Client: The target is RuvA, a subunit of the Holliday junction branch migration complex, from a Marinimicrobia bacterium. Its sequence is: MIVSIRGKLTKKMPDEIVIETGGLGYVCFISNNTYDKLPKPGEEVSLLTYFQVTENNQQLFAFSEITERELFMMLIGVSGIGPKTAIVLLSAVSPDEFKRRLIASEVTMLTALPGIGPKTARRIIVELKDKFVKLSKDELPKEESDIAPEVSDAYDALLALGFQMKDIRNSITTVQNQGEKLSTEELIKLALAELR

The starting binder is this nanobody: QVQLQESGGGLVQPGGSLRLSCAASGFSIRNYSMYWVRQAPEKGLEWVSTINFVKGRTYYADSVKGRFTVSRDNAKNTLYLQMNSLKPEDAAQYYCAKRVGAGLIPGLFYRGQGTQVTVSS

In silico complex, binder last:
């Protein structure tokens, strides 16, 4: 089990780095948030790690902060979330923002991940929510945790048309504040008018 | 079927500009971080630029920062690389890529056939 690595940062990309130590270069996969915190190549770094070993693959994941590794470990414990998917999620939001959105039952960040639909995202949120409630008692959601299927389908359609998730969420929220239950087609038509 | 087709390469003088295009089919580029990489003769792949799918944030290798700009048009499913102030060391075969595996090993990500950029002295 490899739990940390310290060495010279020799290569730096947004999703992967090389750390040289003891005459060996190790590829470590990182989030974009960790990328932003790392120095320029040539500097020494010390990172927390997770070492994945499968039949055909050995992969080292690295984190600049304990809270990020802890969230990563929770994510990969959920059925349907592997280490690469978890890294992509950690690139999208900070650990504190993820916790806050999860408690509020906001599923849209998970649906931005390839291969994760709104129904799967809802199941994942339910599984993780209990873990975060046990770790924090300061924020308990009072809102309904499920997104209606017609709303979920509208999100998927607007994503397929190339709109950004932030803009999609704002437009759907604006349309839904009109107080009527709308079909997927009606949501898309009205949201497109807001998105232009 | 995932396909990437690069275009826009050519011969330029030092200090010149080129705009590379990468037409994608079989997947939506807005759902993936997209990469530009390059390979000079008898050298390994070098990372050039990345555009992050989540926030559209851009990243550049130090050797090209300030001179190159990556962008995308999600409606056209096309990735671009604007290359300004070109230098002889920028001469290479340029590829756009979607990552499917770990590392910069050439067989671990989808890429096109590439487009050649030549900078004459």

How does it sit on the target?

Consultant: Every structure and outcome here is a computed prediction, not an assay measurement. Numbering runs sequentially along each chain, not by an antibody scheme.

The binder's Tyr35, Trp47, Thr50 and Leu104 gather around the target's Met13 and Pro14. In CDR3, Arg99 forms salt bridges with target Asp15 and Glu16. In CDR2, Asn52, Arg57 and Tyr59 meet the target helix bearing Asn32, Tyr35 and Asp36, while Phe53 and Val54 reach target Val88, Ala92 and Pro114.

Client: The first step swaps the binder's asparagine 31 to methionine. That CDR1 asparagine has no lasting contact with the target. What happens?

Consultant: The variant ranks about level, so the start remains the incumbent, our best design so far. Methionine finds no steady partner either, which probably explains the indifference.

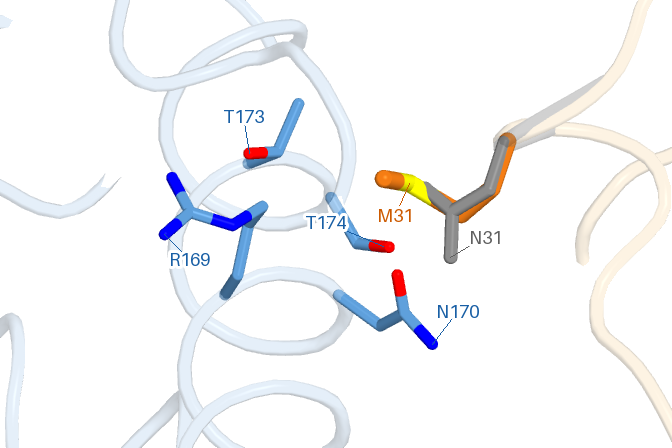
Asparagine 31 to methionine, with the old side chain gray, the new one orange, and target Arg169, Asn170, Thr173 and Thr174 blue. Only one of the repeated predictions is pictured each time, with dashes for its possible hydrogen bonds; the text follows the consensus of the predictions, so the two can differ.

Client: What about phenylalanine 53 to arginine, in CDR2? The ring rests against target Val88 and Pro114.

Consultant: Predicted affinity is essentially unchanged, and the incumbent stays. Arginine loses Val88 but still lies against Pro114, so its long aliphatic stem may stand in for the ring.

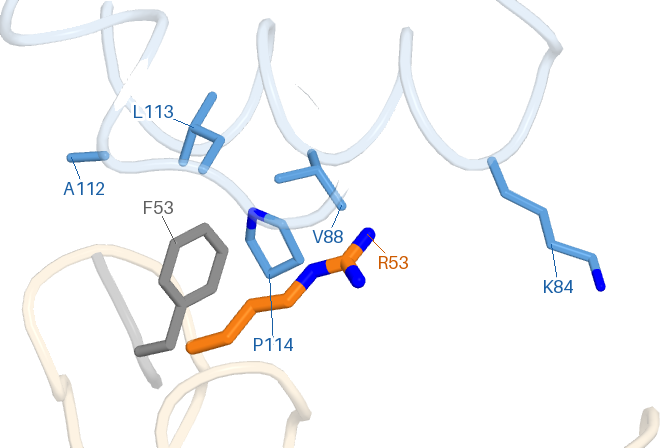
Phenylalanine 53 to arginine, with target residues including Lys84, Val88 and Pro114.

Client: And glycine 101 to aspartate? This CDR3 glycine only grazes target Lys84.

Consultant: That outperforms the start in silico and becomes the incumbent. Asp101 forms a salt bridge with Lys84, and the binder shifts on the target. Pairing opposite charges plausibly helps, though the repositioning may contribute too.

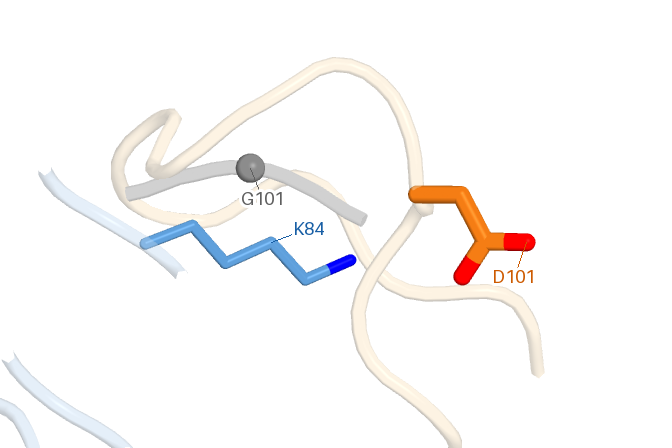
Glycine 101 to aspartate, with target Lys84.

Client: With Asp101 carried forward, how does arginine 99 to glycine fare? The CDR3 arginine pairs with target Asp15 and Glu16.

Consultant: It is a large predicted loss, and Arg99 stays. No reliable binding arrangement emerges. Glycine presumably leaves the acidic patch without its positive partner and may also loosen the loop.

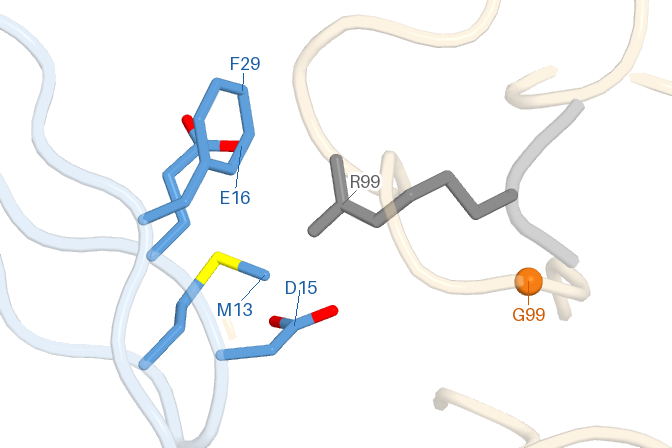
Arginine 99 to glycine, with target Met13, Asp15, Glu16 and Phe29.

Client: In CDR2, Arg57 makes a salt bridge with target Asp36. What does arginine 57 to lysine do?

Consultant: The two rank about equally, and the incumbent keeps its arginine. Lysine makes the same bridge, suggesting that either long, positive side chain serves.

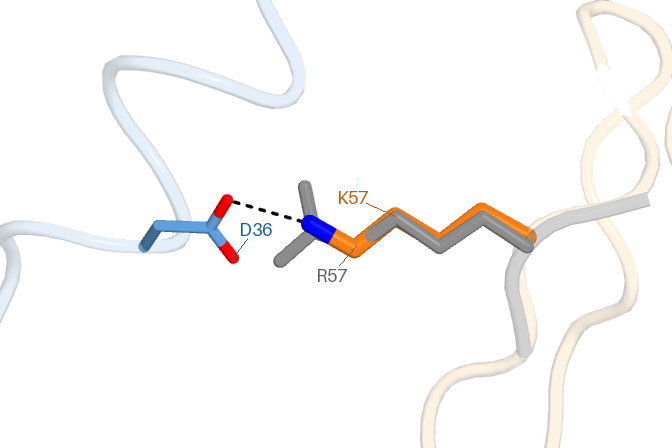
Arginine 57 to lysine, with target Asp36.

Client: Next is tyrosine 59 to arginine, also in CDR2. The tyrosine nestles against the target's Pro14, Asn32 and Tyr35.

Consultant: Predicted affinity is far lower, so the swap is dropped. The binder can no longer be placed with confidence. A flat aromatic ring likely suits the target's proline and tyrosine surfaces better than a flexible, charged chain does.

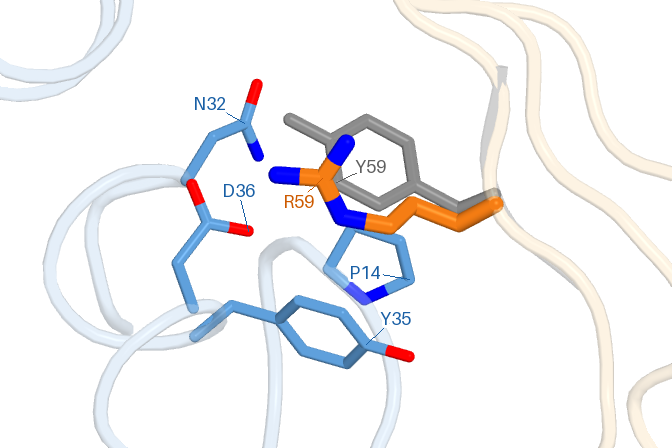
Tyrosine 59 to arginine, with target Pro14, Asn32, Tyr35 and Asp36.

Client: What of the binder's own tyrosine 35 to leucine? This CDR1 residue leans on target Met13 and Asp15, and hydrogen-bonds to that aspartate.

Consultant: It ranks far below the incumbent and is set aside. Its placement on the target is uncertain. Leucine is hydrophobic but has neither the hydroxyl nor the ring's reach, and either absence could matter.

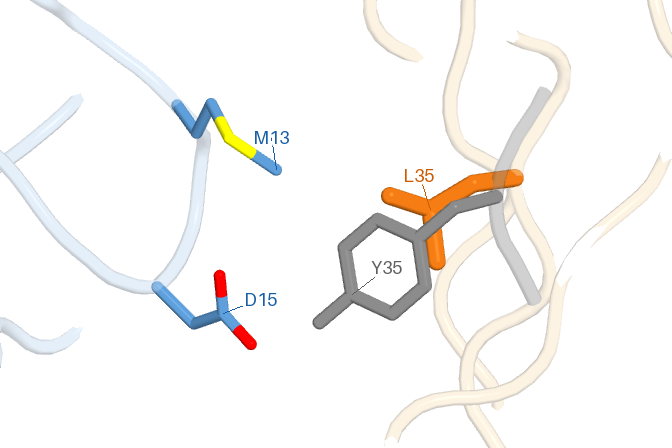
Binder tyrosine 35 to leucine, with target Met13 and Asp15.

Client: How about glycine 107 to glutamate, where CDR3 just brushes target Glu16?

Consultant: That makes a much poorer predicted binder, so glycine remains. There is no trustworthy complex to inspect. The new negative charge might repel Glu16, or the loop may need glycine's small size and flexibility.

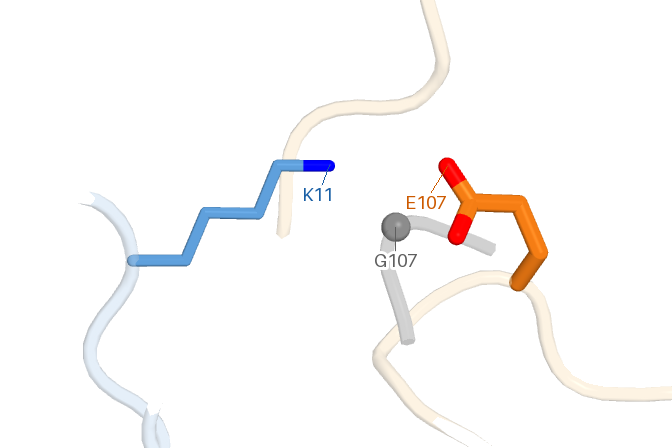
Glycine 107 to glutamate, with target Lys11.

Client: Back at the CDR2 partner of target Asp36, what follows from arginine 57 to tyrosine?

Consultant: The variant underperforms badly in silico, and the incumbent holds. No convincing fit is found. Since lysine is tolerated here and tyrosine is not, the positive charge facing Asp36 seems to be what counts.

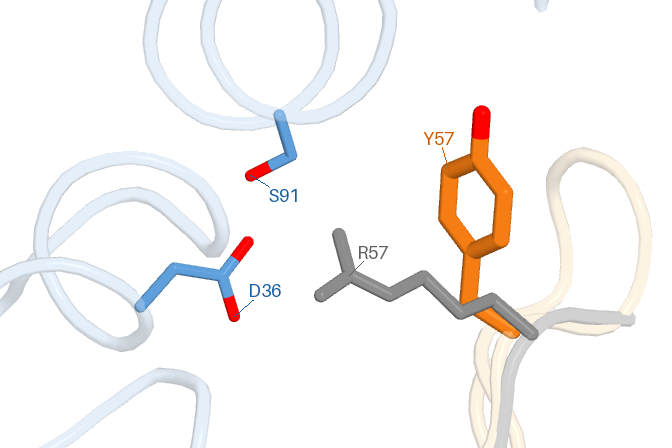
Arginine 57 to tyrosine, with target Asp36 and Ser91.

Client: And proline 106 to histidine? In the incumbent, this CDR3 proline sits against target Val27 and Phe29.

Consultant: It ranks lower and is not kept. Histidine retains Val27 but loses Phe29, and the binder moves: its Arg99 gains packing against target Asp15, while its Asp62 leaves target Lys40. Compact, nonpolar proline probably fits this hydrophobic strand surface better, and may hold the loop in shape.

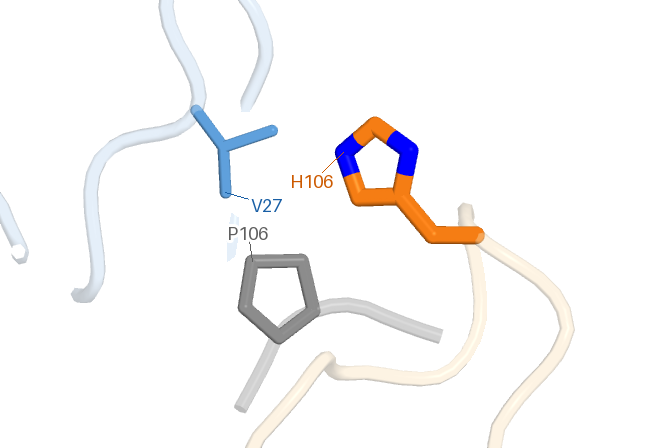
Proline 106 to histidine, with target Val27.

Client: The next step is valine 54 to methionine, at CDR2's contact with target Ala92.

Consultant: There is no clear predicted gain or loss, so valine stays. Methionine settles against target Val88 instead, apparently trading one hydrophobic contact for a comparable one.

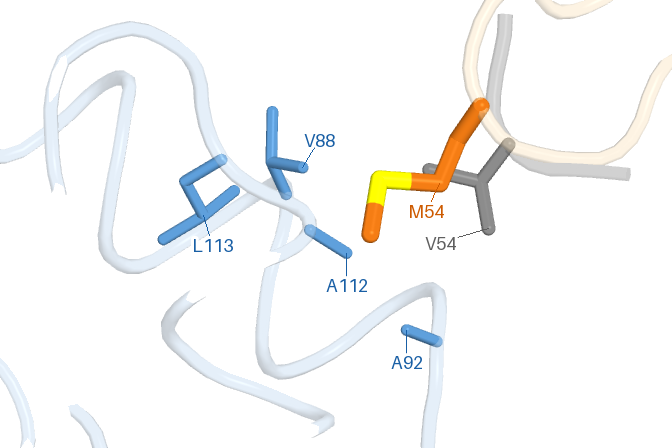
Valine 54 to methionine, with target Val88, Ala92, Ala112 and Leu113.

Client: What if tyrosine 59 to arginine comes with aspartate 101 to leucine? The tyrosine lies against target Pro14, Asn32 and Tyr35, and the aspartate pairs with target Lys84.

Consultant: Together they bring a large predicted loss, and neither is carried forward. The complex has no dependable geometry. The swap at 59 is very costly alone and could account for this, so the leucine's own effect is unknown.

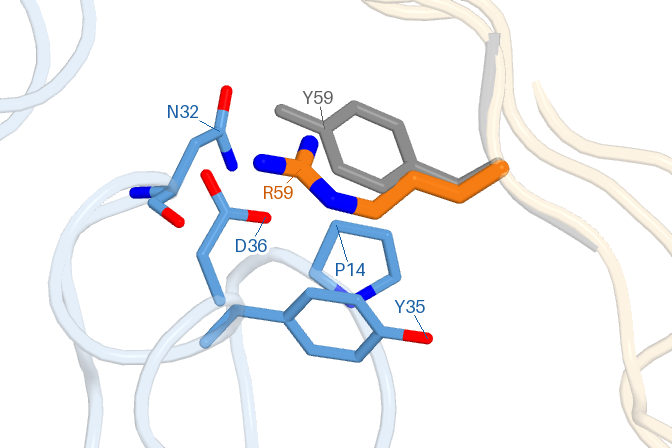
Tyrosine 59 to arginine in the paired swap, with target Pro14, Asn32, Tyr35 and Asp36.

Client: Within CDR3, how do leucine 104 to arginine and proline 106 to glycine fare together? The leucine touches target Phe29 and Phe61, with a backbone hydrogen bond to Gln59, and the proline covers target Val27 and Phe29.

Consultant: Predicted affinity falls far below the incumbent's, and both swaps are discarded. Where this variant would sit is unclear. Putting a charge on a nonpolar patch while removing the proline ring likely spoils the packing, but the two effects cannot be separated.

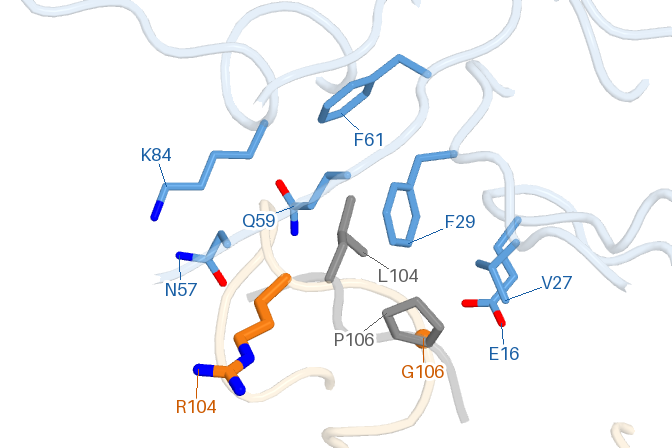
Leucine 104 to arginine and proline 106 to glycine, with target residues including Val27, Phe29, Gln59 and Phe61.

Client: What about alanine 102 to aspartate? This CDR3 alanine touches target Phe29 in the starting design but has no stable partner in the incumbent.

Consultant: The result is a better predicted binder, which takes over as incumbent. Asp102 only skims target Lys84, and the binder's Arg99 gains packing against target Glu16. Negative charge near the lysine may help, but such light contact does not fully explain the gain.

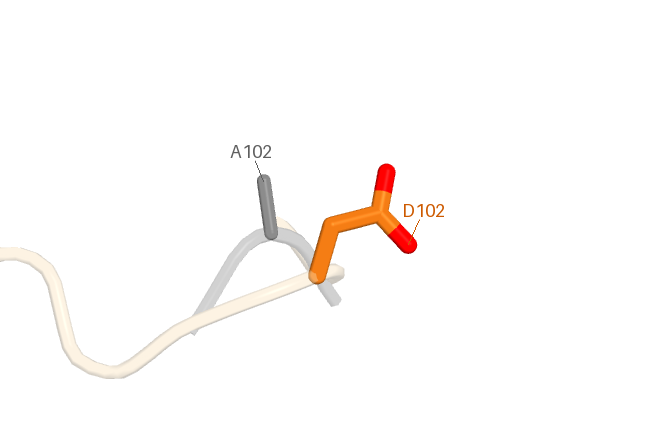
Alanine 102 to aspartate, with no target residue near enough to be drawn.

Client: On that design, what comes of serine 33 to asparagine plus aspartate 101 to glycine? The CDR1 serine has no regular contact, and Asp101 by now only grazes target Lys84.

Consultant: The pair ranks higher and gives the new incumbent. Asn33 lightly touches target Asp15, Gly101 has no steady partner, and the binder's Leu104 gains packing against target Gln59. Perhaps Asp102 makes the neighbouring acid dispensable, but neither swap can be credited alone.

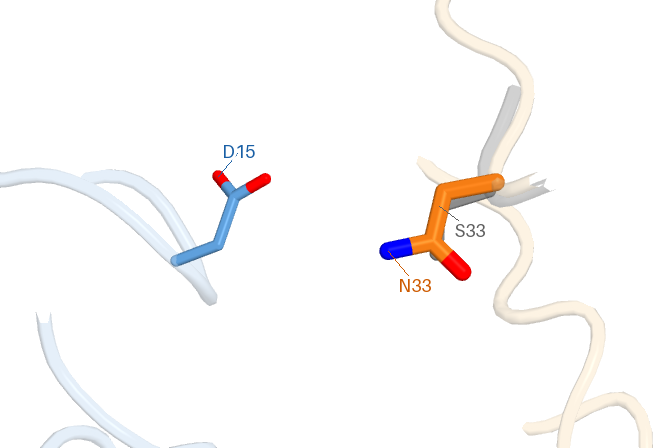
Serine 33 to asparagine, with target Asp15.

Client: Which design comes out best overall?

Consultant: That last incumbent, with this sequence: QVQLQESGGGLVQPGGSLRLSCAASGFSIRNYNMYWVRQAPEKGLEWVSTINFVKGRTYYADSVKGRFTVSRDNAKNTLYLQMNSLKPEDAAQYYCAKRVGDGLIPGLFYRGQGTQVTVSS

It differs from the start by serine 33 to asparagine and alanine 102 to aspartate, since position 101 is glycine again. It ranks far higher than the start, and its predicted interface is moderately confident.

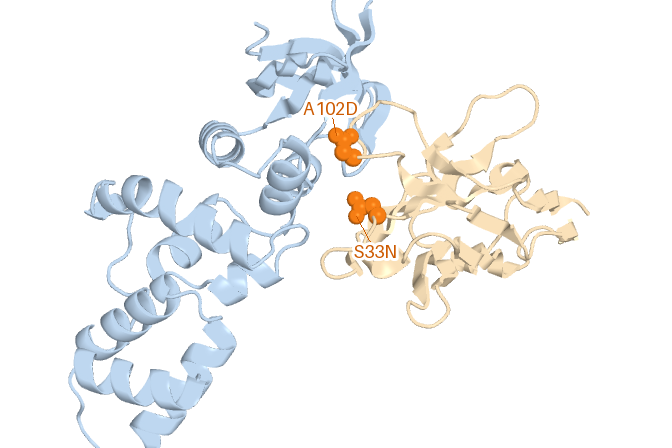
The whole final complex, with the target pale blue, the binder pale orange, and the changed side chains, Asn33 and Asp102, as orange spheres.

Client: So what does this target want from a binder?

Consultant: The predictions favor positive side chains facing its acids: arginine at binder position 99 for target Asp15 and Glu16, and arginine or lysine at 57 for target Asp36. They favor tyrosine at binder positions 35 and 59, around the target's Met13 to Asp15 stretch and the nearby helix. The binder's Trp47, Thr50 and Asn52 also contact that region, though no swap tests them. In CDR3, nonpolar Leu104 and Pro106 suit the target's Val27, Phe29 and Phe61 patch. An aspartate near target Lys84 is favored too, in the best design at 102, alongside Gly101 and Asn33.

Binder positions 31, 53 and 54 tolerate the swaps tried. The predictions argue against removing the positive charge at 57 or 99, replacing either tyrosine with a nonaromatic residue, putting glutamate at 107, or making the hydrophobic part of CDR3 more polar.